The target is an SRPBCC domain-containing protein from a Chloroflexota bacterium.

Target sequence: MADRRSIIVEQTYVIAAQPEAVFDALVDQGLLSECLVPLQRLRLTPGSGGRIGFRDPELGPAIGRIGEYDRGVRLTWRMVQNWPSVLSFDFFREEDGGCRVDVIQSGFGALRGERQDIDQAFADRWEAWMNAIKERLEA

Starting binder sequence: MTPIPRIETDEELDRLMEAQRRLVEESGDAMEEAYEYVREHGSTPEERMELGYEFIREHGTEAEQRVAERRRHSFLERKAREEQ

The predicted pose of the binder on its target:
Amino acid sequence: MADRRSIIVEQTYVIAAQPEAVFDALVDQGLLSECLVPLQRLRLTPGSGGRIGFRDPELGPAIGRIGEYDRGVRLTWRMVQNWPSVLSFDFFREEDGGCRVDVIQSGFGALRGERQDIDQAFADRWEAWMNAIKERLEA
Amino acid sequence: MTPIPRIETDEELDRLMEAQRRLVEESGDAMEEAYEYVREHGSTPEERMELGYEFIREHGTEAEQRVAERRRHSFLERKAREEQ
Repeated sequence: MADRRSIIVEQTYVIAAQPEAVFDALVDQGLLSECLVPLQRLRLTPGSGGRIGFRDPELGPAIGRIGEYDRGVRLTWRMVQNWPSVLSFDFFREEDGGCRVDVIQSGFGALRGERQDIDQAFADRWEAWMNAIKERLEA
Repeated sequence: MTPIPRIETDEELDRLMEAQRRLVEESGDAMEEAYEYVREHGSTPEERMELGYEFIREHGTEAEQRVAERRRHSFLERKAREEQ
């Protein structure tokens, strides 16, 4: 029996925008500030090794580093503090010119406390967030 | 990169990342460990994908392995299209 199981959030979205545009949205401080409700004081420095930080009214302050930064291909955020996890975004060009983006949040091994529904809580958040970004890019 | 917020200095962030790294080592979380491994040893998206896949295959749970397999499959499909 496995002694520890990782919590994994895995979702897929299709957006009628080029992979590069979807990628750029996920490193755009202004757009993320408007779409990632209710996160507050979101700050982001794009590029590999850049920073992302915000205050989550439910979970508290969070900060992280952008790791992999391959425009239109792959993006990762490694988050610490109250969001101890790794987020990865893989971007795939659709035949019609759109983008499939796979969102994976994992690496919750440093998460403390009794968090029995964290996967569903984050899944609901990413669904709302990615749909907000989709609406902005498709408008 | 000249941020003003107190948490965005590289030195402060590095301390927080190191503290979390120690907690991850205690938990044995393969996904978090793979993240560091591929960044240290892979220089291209292809290399990092294969390194991460192999790391998760060796150390991950069944759920982590299935996610890594789906990711690898999608990545190889993209690469095959680009080479045609």

All structures and binding effects described here are computational predictions, with no experimental measurement behind them.

The first mutant combines D29A and R70K, and the predicted effect is negative. Binder D29, in the loop between helices 1 and 2, lies against target G107 and G109 and hydrogen-bonds to the backbone of F108 and G109. Binder R70, on helix 4, forms a salt bridge with target E10. Lysine keeps that positive charge, but alanine cannot accept backbone hydrogen bonds through its side chain. The mutant cannot be placed reliably on the target, and the starting design remains the parent sequence.

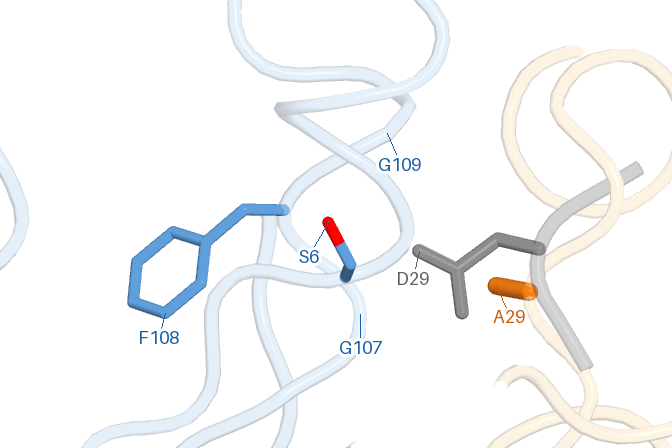
D29A near target G107, F108 and G109, with the old side chain gray, the new one orange and target residues blue. These views use one predicted model apiece and draw its polar contacts as dashes; the description keeps to bonds found in a majority of the models.

D10T with R78Q gives a large predicted gain. On binder helix 1, T10 exchanges salt bridges to target R51 and R65 for a hydrogen bond to R51. On helix 4, Q78 still rests against target F92, but its hydrogen bond goes to the backbone of R93 instead of F91. Binder Y35 also gains hydrogen bonds to the backbone of target R65 and G67. Neutral glutamine may suit the neighbourhood of an arginine, although the two contributions cannot be separated. Both mutations enter the parent sequence.

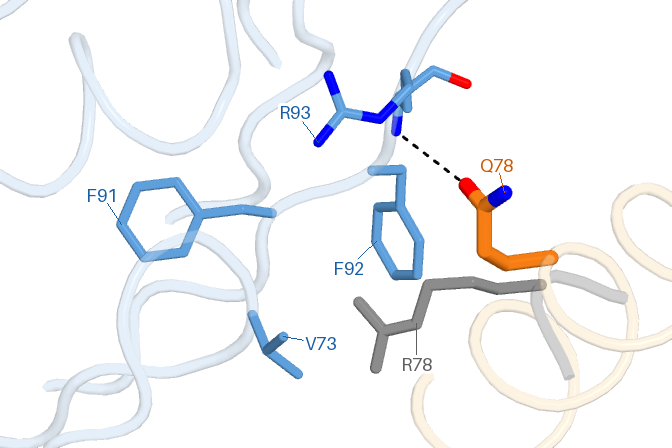
R78Q with target V73, F91, F92 and R93.

Pairing I7V with the reversal Q78R is predicted to be very harmful. In the binder's N-terminal loop, I7 touches target R51, I52 and I63; the smaller valine keeps I63 and makes a backbone hydrogen bond to R51. Binder R78 returns to the backbone of target F91, and binder Y35 loses its new hydrogen bonds. This fits a preference for glutamine at 78, though valine may share the cost. Neither mutation is kept.

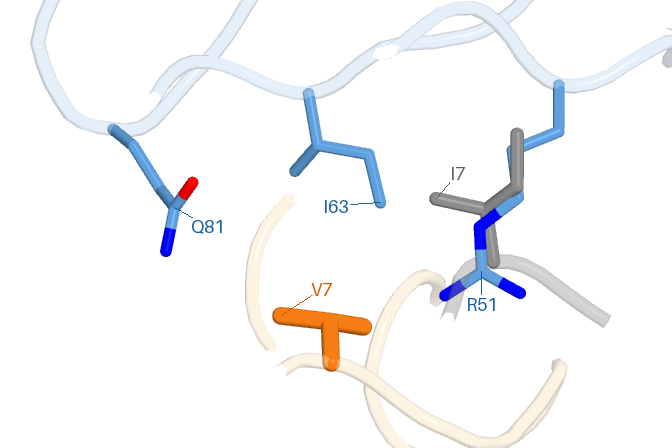
I7V with target R51, I63 and Q81, the old binder laid onto the new pose.

The mutant carrying I4W and S74W is far inferior by the score and is set aside. In the N-terminal loop, W4 extends the binder's contact from target R41 to G53, R55 and P61. On helix 4, W74 still meets target F92 but lies against R100 without serine's hydrogen bond. Binder Y35 loses its backbone bonds to the target here too. The added aromatic surface apparently fails to repay the lost polar contacts.

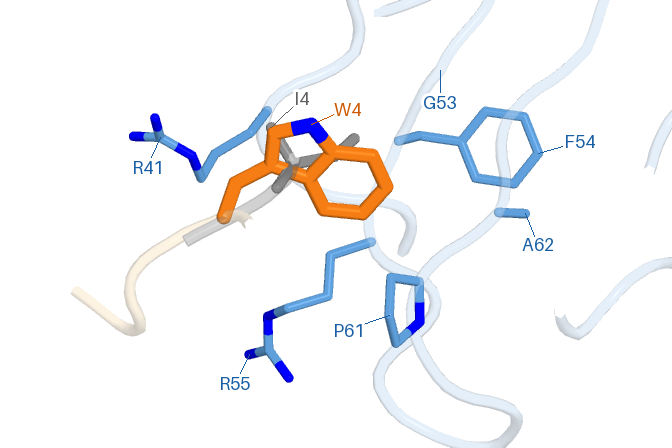
I4W with target R41, G53, R55 and P61.

A63L on its own brings a large predicted loss. Binder A63, on helix 4, only grazes target I8. Leucine reaches both I8 and S106, but the binder adopts a different pose, which suggests that the original arrangement has little room for a larger side chain. Alanine stays.

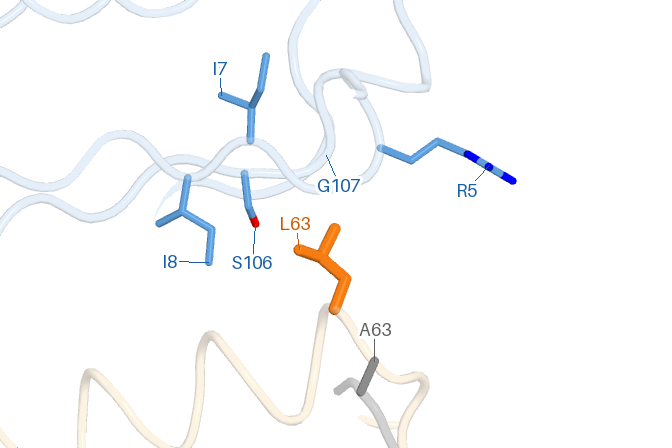
A63L with target I8, S106 and G107, the old binder laid onto the new pose.

For D29Q with R70Y, the predicted effect is strongly negative. Glutamine is longer than the aspartate that binds the backbone of target F108 and G109, and lacks its charge. Tyrosine cannot reproduce the salt bridge from binder R70 to target E10. No dependable binding arrangement emerges, and either change could be responsible. The parent sequence is unchanged.

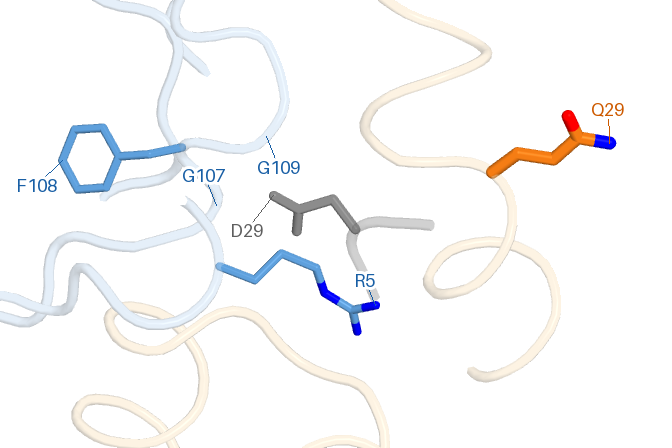
D29Q with target R5, G107, F108 and G109, the mutant laid onto the earlier design's pose.

E32D, on binder helix 2, is predicted to be helpful. Aspartate retains glutamate's salt bridge to target R78 and its contact with V86, and also touches G107. Farther away, binder T61 and E64 gain hydrogen bonds to target S6. Since the charge is the same, the benefit plausibly comes from holding it on a shorter, less flexible side chain. D32 is carried forward.

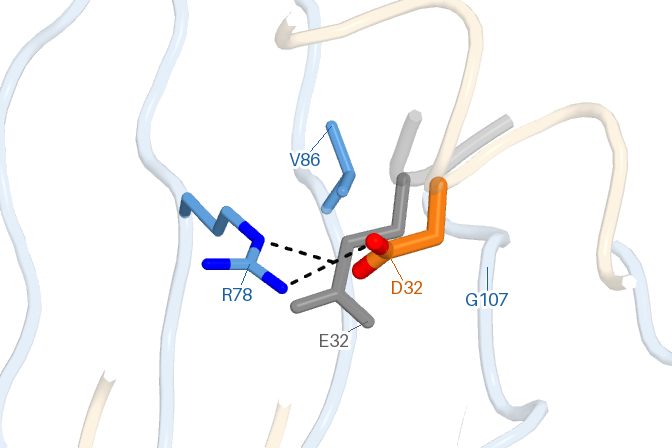
E32D with target R78, V86 and G107.

Together, D29R, D32T and R81Y produce a large predicted loss and are discarded. The binder takes another pose, in which R29 no longer holds the target's G107–G109 loop and T32, without its bridge to target R78, merely brushes S48. On helix 4, Y81 makes no lasting contact, whereas binder R81 bonded to the backbone of target R93. Reversing one negative charge and removing another probably suits this arginine-rich surface poorly.

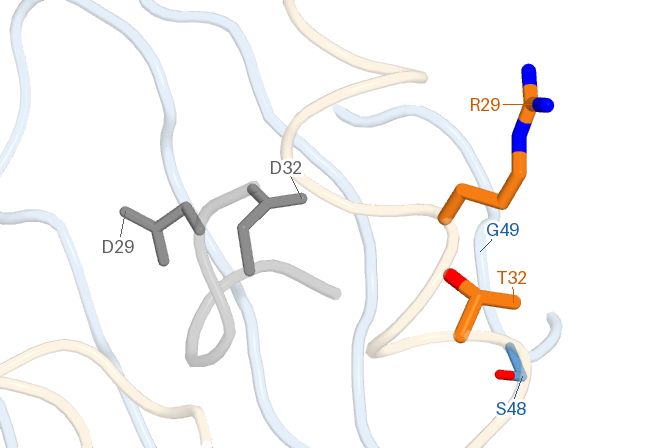
D32T and D29R with target S48 and G49, the old binder laid onto the new pose.

Q20N is inferior by the score. From binder helix 1, Q20 hydrogen-bonds to the backbone of target M79 and fits against V80, P84 and A110. Asparagine offers the same amide on a chain shorter by one carbon, and retains only V80. Reach therefore seems to matter as well as the functional group, and glutamine is kept.

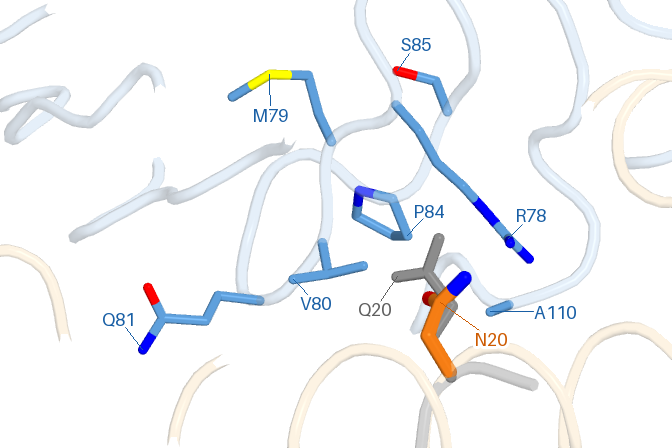
Q20N with target M79, V80, P84 and A110.

The triple mutant L13I, D29P and E64Q is predicted to be very harmful. Binder L13, on helix 1, normally lies across target R51, I63 and R65, while E64, on helix 4, pairs with target R4 and hydrogen-bonds to S6. In the mutant's altered pose, I13 only skims target F54, Q64 only skims V86, and P29 has no stable partner in place of the G107–G109 loop. Changes in branching, backbone freedom and charge could each contribute, and none is retained.

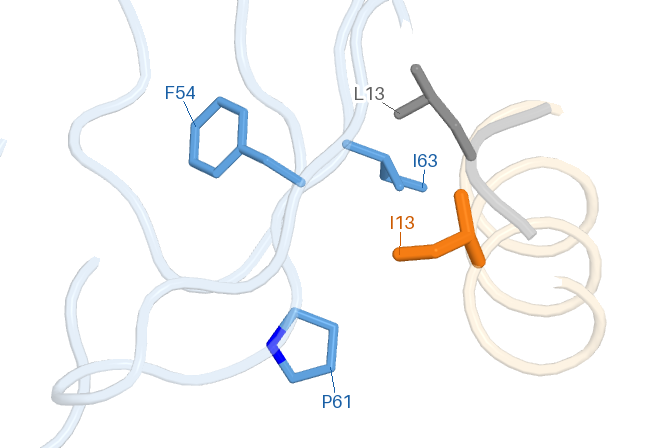
L13I with target F54, P61 and I63, the old binder laid onto the new pose.

With Q20I alone, the predicted loss is large. Isoleucine cannot make glutamine's side-chain hydrogen bond to target M79, and it does not keep the packing on V80, P84 and A110 either. The pose shifts, and binder E8 and L13 lose contact with target R51. Although the site is lined with nonpolar side chains, it appears to need a polar group that reaches the backbone. Q20 stays in the parent sequence.

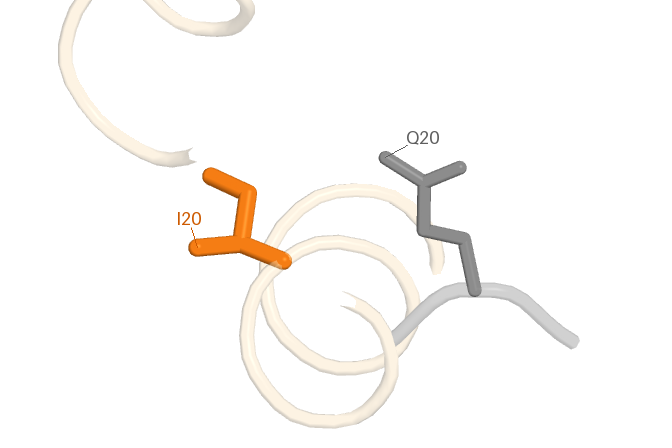
Q20I, the old binder laid onto the new pose, with no target residue near enough to draw.

Restoring glutamate through D32E, together with M49L, has a negative predicted effect. Binder E32 contacts target R78, V86 and G107 just as aspartate does, and L49, on helix 3, rests on target R74 as methionine does. These local contacts do not explain the result. It agrees with the earlier preference for aspartate, but leucine's part is unresolved, and both mutations are dropped.

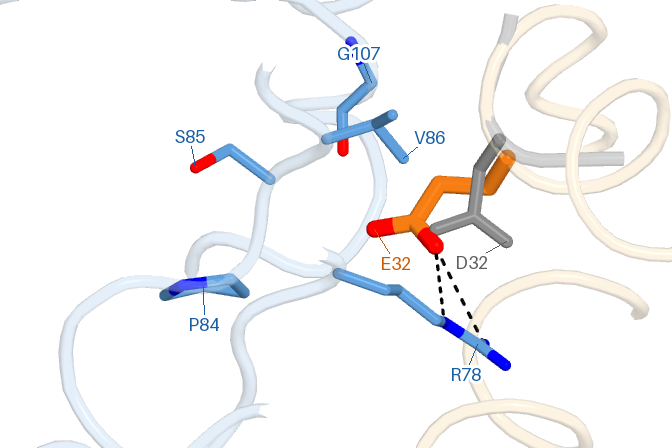
D32E with target R78, V86 and G107.

A mutant with Q20L, D29M and R70H is far inferior by the score. Leucine and methionine remove the polar groups that bind the backbone of target M79, F108 and G109. Histidine, shorter than arginine and mostly neutral, is an unlikely partner for a salt bridge with target E10. With these polar anchors replaced, the binder finds no trustworthy placement, and the parent sequence stands.

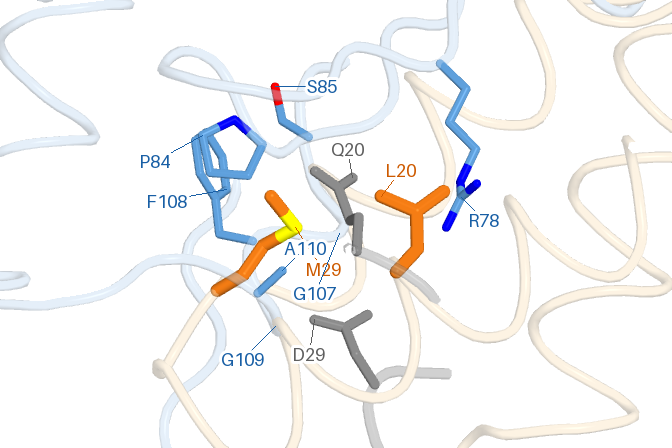
Q20L and D29M with target P84, F108, G109 and A110, the mutant laid onto the earlier design's pose.

L23P with E64R is predicted to be harmful and is not adopted. The binder settles in a different pose, where P23 lacks leucine's contact with target A110, and R64 has only a glancing contact with target V86 instead of bonds to R4 and S6. Proline may distort binder helix 1, and arginine at 64 would face a like charge in target R4.

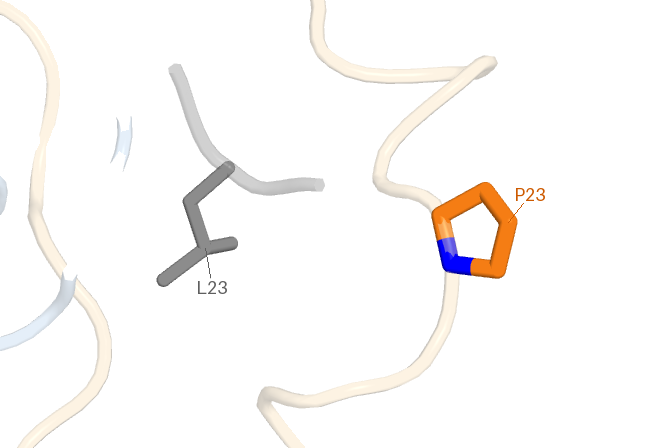
L23P, the old binder laid onto the new pose, with no target residue in drawing range.

The predicted effect of I7T with D14I is strongly negative. Binder I7 is by now only lightly in touch with target I63, whereas D14, on helix 1, forms a salt bridge with target R65. The pose changes, and neither new residue engages the target consistently. Losing the charge pair is a plausible cause, although a more polar residue at 7 may also matter. The parent sequence keeps I7 and D14.

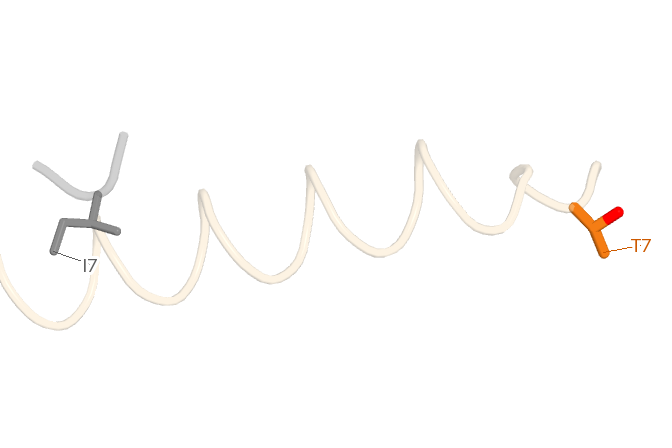
I7T, the old binder laid onto the new pose, with no target residue close enough to show.

V67A gives a predicted loss. From binder helix 4, valine covers target I8, E10 and I104, while alanine reaches only I8. The hydrogen bonds from binder T61 and E64 to target S6 also disappear. Valine's branched side chain probably fills this patch of the target's strands and steadies the helix against it, and it is retained.

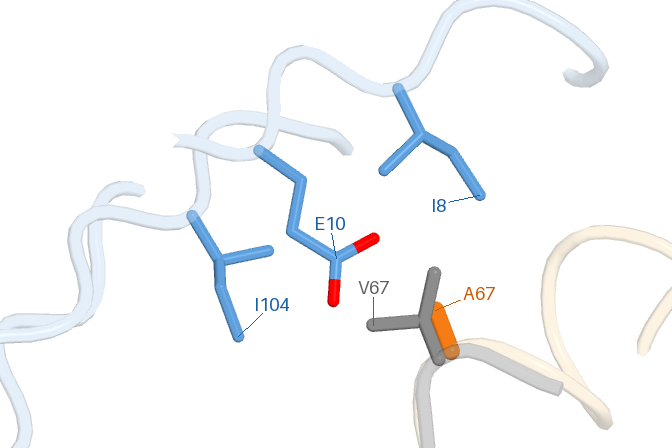
V67A with target I8, E10 and I104.

The combination of T10D, Y35W and E36Y is superior by the score. Binder D10 regains its salt bridges with target R51 and R65. On helix 2, W35 gives up tyrosine's hydrogen bonds to the backbone of target R65 and G67, but spreads over R65, G67, R78 and V86 and hydrogen-bonds to T76. Y36 both lies against target R78 and hydrogen-bonds to it, where glutamate hardly made contact. Aromatic rings suit the long, flat-ended side chain of arginine, which may explain the gain, though no single mutation can be credited. All three are kept.

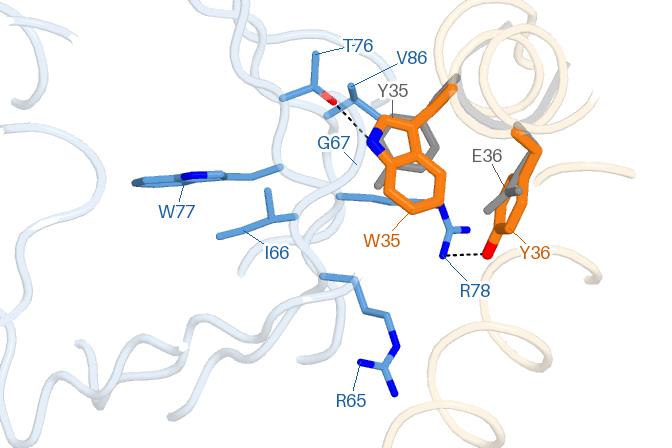
Y35W and E36Y with target R65, G67, T76, R78 and V86.

This mutant is the best design of the series, with a confidently modelled interface and a large predicted gain over the start. Its net changes are E32D, Y35W, E36Y and R78Q.

Final binder sequence: MTPIPRIETDEELDRLMEAQRRLVEESGDAMDEAWYYVREHGSTPEERMELGYEFIREHGTEAEQRVAERRRHSFLEQKAREEQ

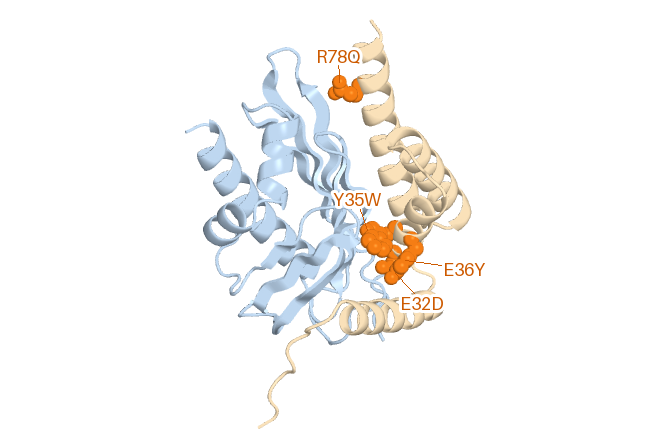
The final complex, with the target pale blue, the binder pale orange and side chains that differ from the start as orange spheres.

The predictions favor a binder that meets this target's arginines with acidic and aromatic side chains. Binder D14 pairs with target R65, and D32 with target R78, where aspartate is preferred to glutamate. Binder W35 and Y36 cover the area around that same arginine, although they are supported only as part of a combination. Position 10 appears in improved designs as both threonine and aspartate.

Exposed target backbone calls for polar side chains of suitable length: binder Q20 for M79, D29 for F108 and G109, and Q78 for R93. The evidence is most direct for Q20, which is also changed alone. Every mutant lacking D29 fares worse, but each carries other mutations, as do those that lose the salt bridge from binder R70 to target E10.

Nonpolar contacts are favored where their size fits, with binder L13 over target I63, V67 against I8 and I104, and a small alanine at 63. The predictions argue against enlarging A63, trimming V67, or making Q20 shorter or hydrophobic. Less directly, they discourage removing the acids at binder positions 14, 29, 32 and 64, putting proline in helix 1, or adding bulk at the expense of an existing hydrogen bond.